Mutating a minibinder against a mycobacterial AMP-binding enzyme

The binder covers a largely hydrophobic patch of helices and strands, bordered by polar loops and arginines, on an AMP-binding enzyme family protein from Mycobacteriaceae. It has 69 residues and lays two helices across this surface. All structures and outcomes here are computed predictions, unverified by measurement.

Target sequence: MAASSNPDRTAVVCGDVRLTTQQLSDLADGGAGVVAGSNAQHVAYVGTGGVMLPLLIFASARAGLAFTPINYRLSAEAIQTLIRRLPEPLVIADGRYRDMVGDVGRQTMLSDEFLAAAHTATPAAQVADPDAVAIVLFTSGTTSVPKAVELSHNNLTTYVTGTVDFDSAGPTTRR

Starting binder: MTKKELYEVLFEGTADDLVRLLDLFWEADGYTGDQKLIKKYIKQIGEAFQYYYLLEPLWKEADAEEANN

Predicted structure:
Amino acid sequence: MAASSNPDRTAVVCGDVRLTTQQLSDLADGGAGVVAGSNAQHVAYVGTGGVMLPLLIFASARAGLAFTPINYRLSAEAIQTLIRRLPEPLVIADGRYRDMVGDVGRQTMLSDEFLAAAHTATPAAQVADPDAVAIVLFTSGTTSVPKAVELSHNNLTTYVTGTVDFDSAGPTTRR
Amino acid sequence: MTKKELYEVLFEGTADDLVRLLDLFWEADGYTGDQKLIKKYIKQIGEAFQYYYLLEPLWKEADAEEANN
Repeated sequence: MAASSNPDRTAVVCGDVRLTTQQLSDLADGGAGVVAGSNAQHVAYVGTGGVMLPLLIFASARAGLAFTPINYRLSAEAIQTLIRRLPEPLVIADGRYRDMVGDVGRQTMLSDEFLAAAHTATPAAQVADPDAVAIVLFTSGTTSVPKAVELSHNNLTTYVTGTVDFDSAGPTTRR
Repeated sequence: MTKKELYEVLFEGTADDLVRLLDLFWEADGYTGDQKLIKKYIKQIGEAFQYYYLLEPLWKEADAEEANN
């Protein structure tokens, strides 16, 4: 439920962390700098969301890389297998999932470490290729090997322009 | 309510929806394998991501307008 008259409205929450929209936008510019400086080719996230999710979405996009949120409910072995399938990822993990991520042979930062680095990093940005992959989601699929669903920037942008209906996401007993 | 405040409310609502939709997607994918539900949630996740990309420029424009006054 949206609050209509709160001048100090918190934009996102992650545990005890609250950010305004301006703070989130500034952190995303710095976060893109952190991502770019890592020389990674993908960004992956293991955690429960909150502020990290929109931050990493924007930071990855501004750094020109695709982003994958990984199901934090999976076993350590499954999480690590999915991370190893990504092309040279920078892995961001909430502290409570550090042991689940383990040693995957990839660059890894805790969410708090990423936030701190984003506050001080030189901002980076580049123009997104609308046909480039923006988001990758893993699914179980019908085989024993999880499949990847790829969403391009163009699909994301075009979809909002053509069909905007926030209320259609509600539960349905018919159709 | 100002334009900036309206966009901030919509921004927060979309962030909450995205977290919830990811959890629903992973539950459907991991528990039932119901392909109709999985496709539905992927679509809704995509809509939430697109709304974020749409809202940020509008919010930045509204913020710049307030700073000039």

Each round mutates the reference, meaning the best binder so far, beginning with the starting sequence.

1. Q: Binder Q44, in helix 2, has no lasting contact with the target. Does Q44->M reduce affinity?

A: No, predicted affinity seems steady, and the reference stays. Methionine finds no partner either, which probably explains the tolerance, although the binder shifts and loses some packing against target L156 and V160.

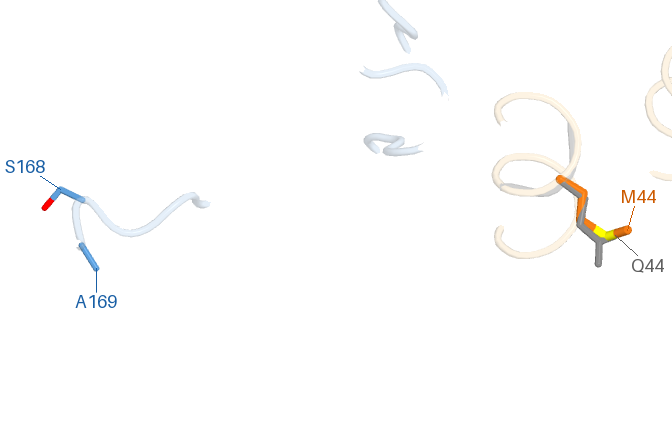
Q44->M with target S168 and A169, showing the old side chain in gray, the new one in orange and target residues in blue. Only one of the repeated predictions is pictured each time, with dashes for its possible hydrogen bonds; some don't hold up in repeat predictions, and the text doesn't count them.

2. Q: Binder D29, in helix 1, rests against target T139 and S140 and hydrogen-bonds to the serine's side chain and backbone. Is D29->A a help, a hindrance, or neither?

A: A hindrance to predicted binding, so D29 stays. The variant cannot be placed reliably on the target. Alanine lacks the carboxylate, and plausibly gives up a polar anchor on this loop.

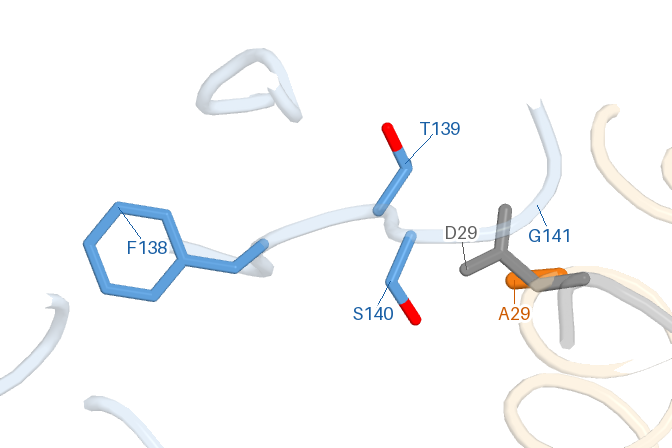
D29->A with target F138, T139, S140 and G141.

3. Q: Binder D63, in helix 2, only grazes target Q22. After D63->E, does binding go down?

A: No, it is predicted to stay level, and the mutation is dropped. Glutamate also just brushes Q22, so a longer acid apparently adds little, despite new contacts elsewhere with target N71 and T142.

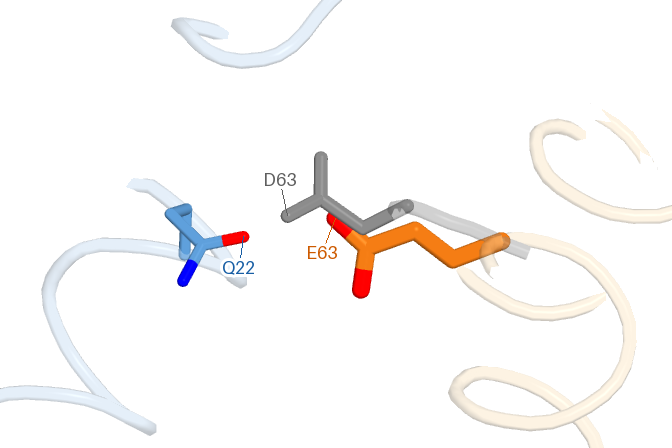
D63->E with target Q22.

4. Q: Binder F11, in helix 1, lies against target T21, L24 and F58. If F11->M were the only difference from the reference, would binding remain the same?

A: No, it is expected to increase, and this variant becomes the reference. Methionine keeps only the T21 contact. The binder shifts: its D29 hydrogen-bonds to target T139 and its F49 reaches target A134 and H153, while some other helix 2 packing is lost. A flexible side chain may let the binder settle better than the rigid ring does.

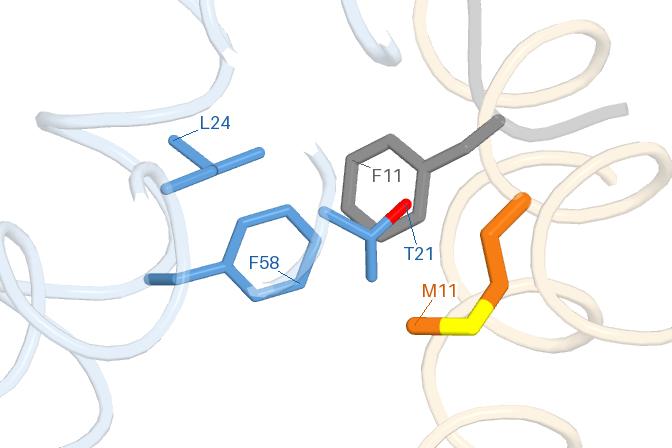
F11->M with target T21, L24 and F58.

5. Q: Binder F25, in helix 1, covers L137 and T139 on a target strand. Does F25->I reduce affinity?

A: Yes, predicted affinity falls sharply, and F25 is kept. No dependable bound arrangement emerges. Isoleucine is hydrophobic too, but its shorter, branched shape probably cannot replace a broad ring over this strand.

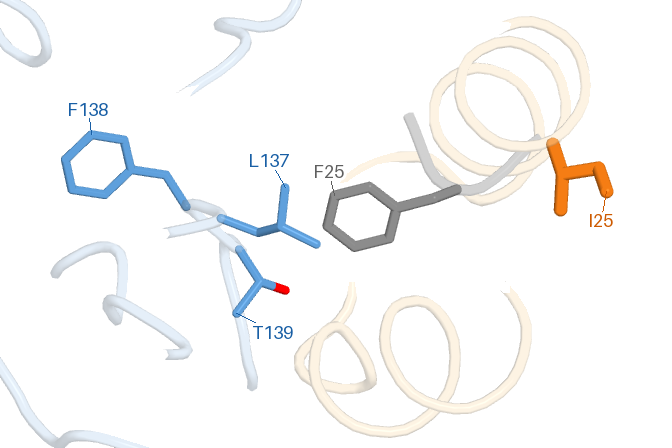
F25->I laid onto the reference's pose, with target L137, F138 and T139.

6. Q: Binder Q35, in helix 2, sits against target loop residues G141 and T142. What is the verdict on Q35->R: help, hindrance, or neither?

A: A large hindrance in the prediction, so Q35 remains. The variant's placement is too uncertain to read contacts from. A longer, charged side chain may be hard to accommodate so close to the loop.

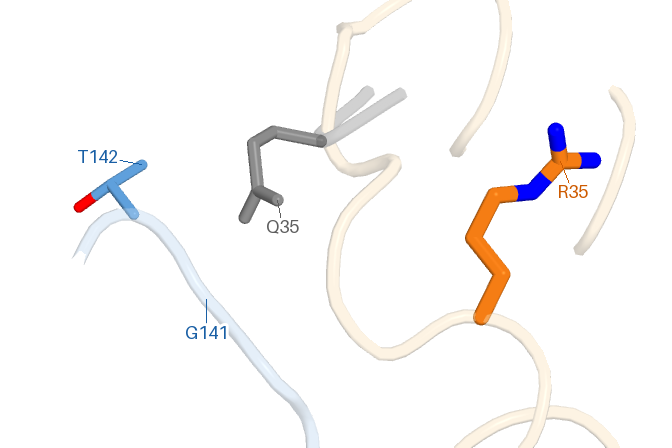
Q35->R laid onto the reference's pose, with target G141 and T142.

7. Q: Binder D63 still makes only glancing contact with target Q22. Does binding drop after D63->K?

A: No, modelled binding rises greatly, and K63 joins the reference. Lysine hydrogen-bonds to Q22, probably helped by its reach and its ability to donate a hydrogen bond. Elsewhere, binder E12 and D16 form salt bridges with target R18, and binder A15 meets target P54, while contact with target A11 is lost. The benefit may therefore extend beyond the mutated site.

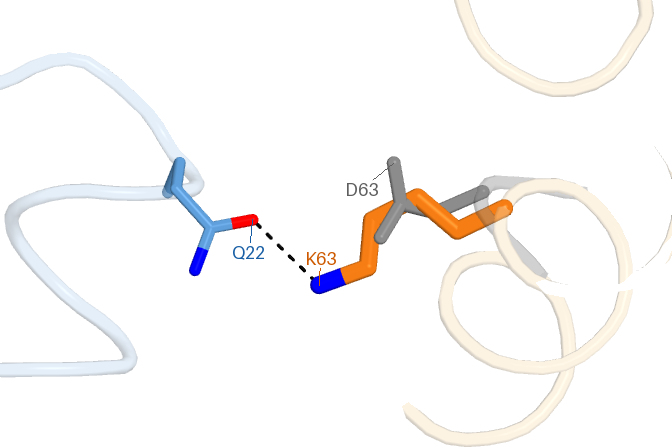
D63->K with target Q22.

8. Q: Binder E8, in helix 1, leans on target T21. With E8->L as the only change, would binding remain the same?

A: No, it is predicted to decrease steeply, so E8 stays. Leucine still touches T21, and binder Q50 gains contact with target L156, but the salt bridges to target R18 disappear. A hydrophobic group may suit this polar neighborhood poorly.

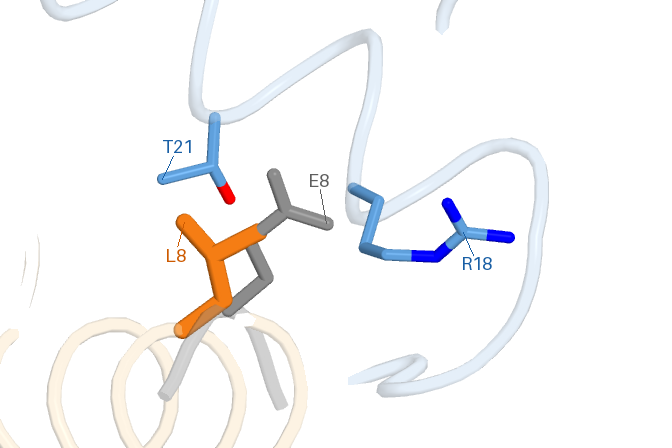
E8->L with target R18 and T21.

9. Q: Binder F49, in helix 2, nestles among target I57, F58, A134, I135 and H153. Does F49->N reduce affinity?

A: Yes, computed affinity drops a long way, and F49 is retained. The model cannot settle on a bound position. Small, polar asparagine would likely leave this mostly hydrophobic pocket underfilled and bury an amide with few partners.

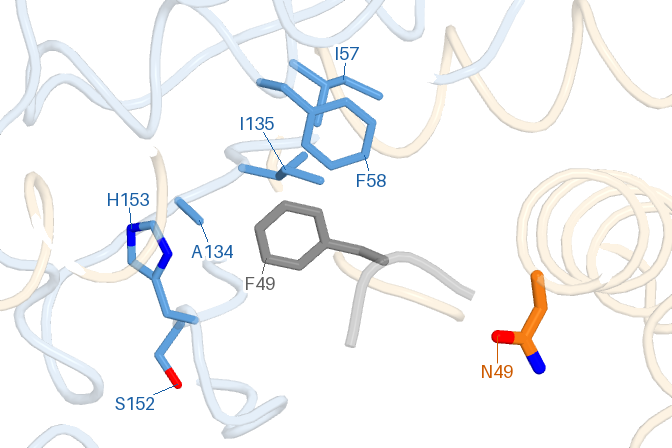
F49->N laid onto the reference's pose, with target I57, F58, A134, I135 and H153.

10. Q: Binder D29 now touches and hydrogen-bonds to target T139 and S140. Does D29->T help binding, hinder it, or do neither?

A: It hinders predicted binding severely and is set aside. Threonine touches T139, but the hydrogen bonds vanish and the binder shifts. Together with the alanine result, this suggests that the loop favors a carboxylate, for which a hydroxyl is no substitute.

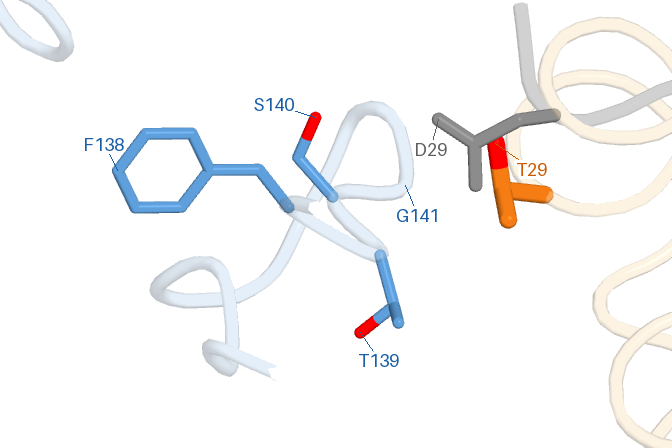
D29->T with target F138, T139, S140 and G141.

11. Q: Binder E47, in helix 2, just brushes target N155. After E47->G, does binding go down?

A: Yes, it is expected to go far down, and the reference stands. Glycine makes no lasting contact, the binder moves, and the bridges to target R18 break, though binder E56 gains a hydrogen bond to target S25. With so little direct contact at stake, the cause may be a floppier helix or the lost charge.

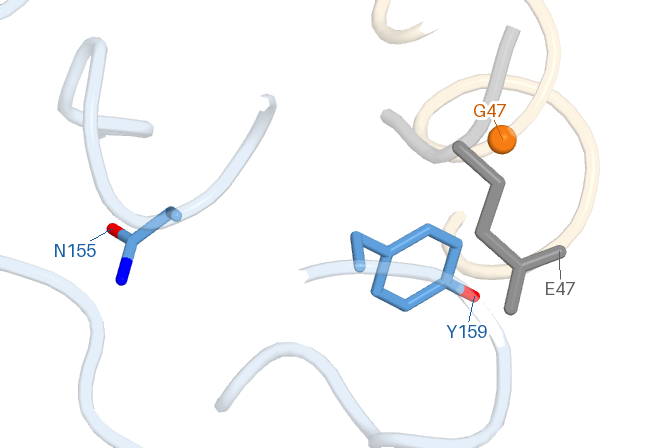
E47->G with target N155 and Y159.

12. Q: Binder E8 rests on target T21. If E8->Q were the sole difference, would binding stay the same?

A: Yes, predicted binding is about the same, so the reference keeps E8. Glutamine preserves the packing and adds a backbone hydrogen bond with T21, while binder E12 loses its bridge to target R18. Set beside leucine, this suggests that polarity matters more than charge here.

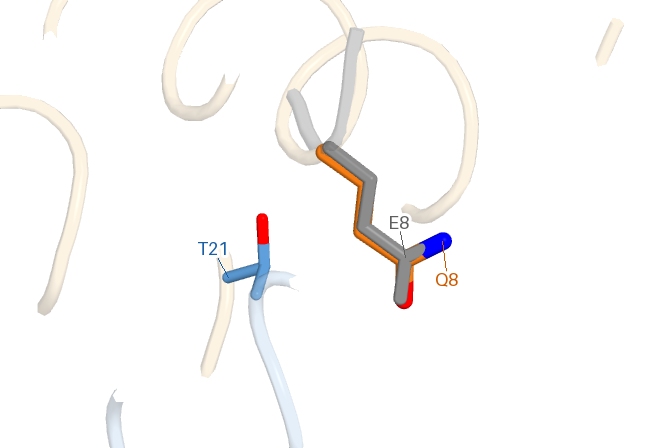
E8->Q with target T21.

13. Q: Binder E27, in helix 1, lightly touches target R73. Does E27->Y lower affinity?

A: Yes, modelled affinity is much lower, and E27 stays. Tyrosine finds no stable partner, the binder shifts, and the bridges to target R18 are lost. An acid near the positive R73 may supply attraction even without close contact.

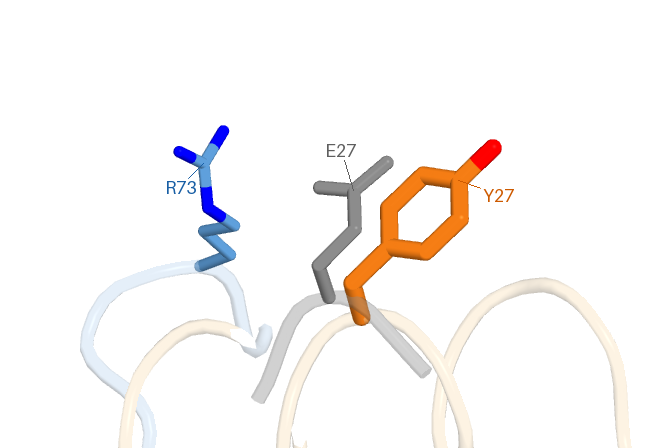
E27->Y with target R73.

14. Q: Binder G30, in helix 1, scarcely reaches target N71. Is G30->L a help, a hindrance, or neither?

A: A help to predicted binding, and L30 is carried forward. Leucine presses against target R73, as binder Y31 now does too. Arginine's long side chain offers a packing surface, and replacing glycine may also steady the helix.

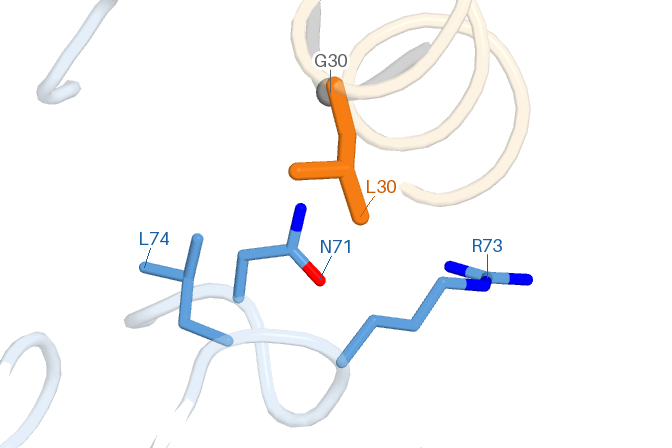
G30->L with target N71, R73 and L74.

15. Q: In the current reference, binder E47 has no persistent target contact. Does binding weaken after E47->R?

A: Yes, computed binding weakens, so E47 remains. Arginine merely skims target V160, and the contacts do not explain the loss. Glycine and arginine both remove a negative charge, which may matter here.

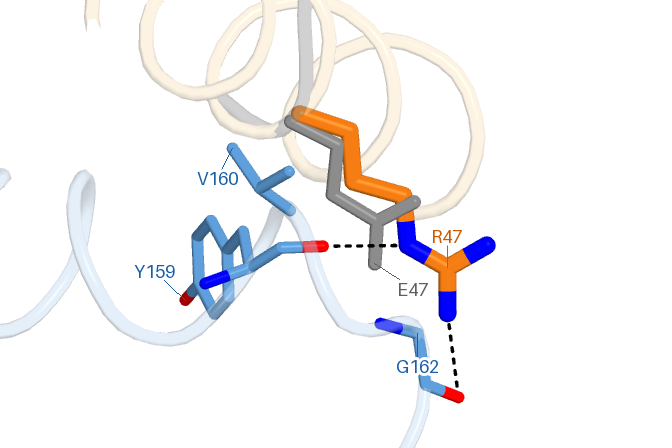
E47->R with target Y159, V160 and G162, the old binder laid onto the new pose.

16. Q: Binder L22, in helix 1, fits against target L53 and P69. Would binding be unchanged with L22->V alone?

A: No, it is predicted to increase, making this variant the reference. Valine keeps the same partners, and binder L18 gains contact with target I57. The smaller side chain may let the neighboring surfaces fit more closely.

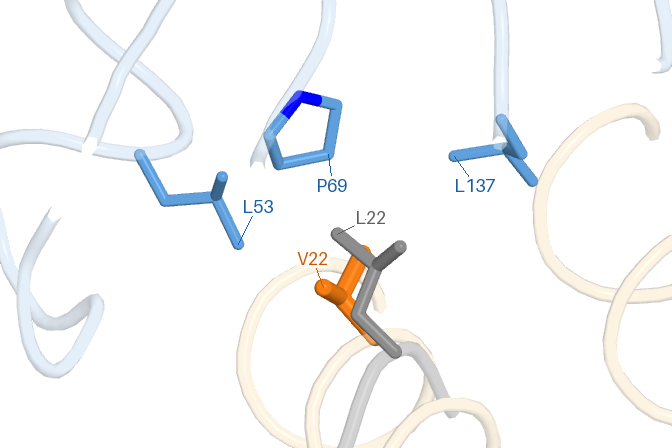
L22->V with target L53, P69 and L137.

The best design in the series combines F11->M, L22->V, G30->L and D63->K. Its predicted binding is far better than that of the start, and its interface is modelled with confidence.

Final binder: MTKKELYEVLMEGTADDLVRLVDLFWEADLYTGDQKLIKKYIKQIGEAFQYYYLLEPLWKEAKAEEANN

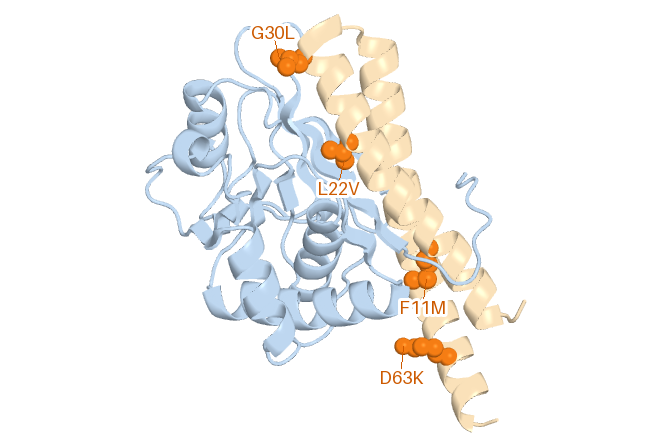
The final complex, with the target pale blue, the binder pale orange and side chains that differ from the start as orange spheres.

The predictions favor a binder with an aromatic center: F49 in the pocket around target I57, F58 and I135, and F25 over target L137 and T139. Binder W26, against target P69 through Y72, and W59, against target T21, Q22 and S25, also line the interface, though no round tests them. Bulk is not favored everywhere, since methionine at binder position 11 and valine at 22 outrank larger residues.

Around this center, the predictions favor aspartate at binder position 29 for target S140, glutamate at 27 and leucine at 30 for target R73, and lysine at 63 for target Q22. They also favor a polar residue at binder position 8, glutamine at 35 and glutamate at 47. They argue against trading the rings at 25 and 49 for smaller side chains, removing the acids at 27, 29 and 47, or placing leucine at 8 or arginine at 35.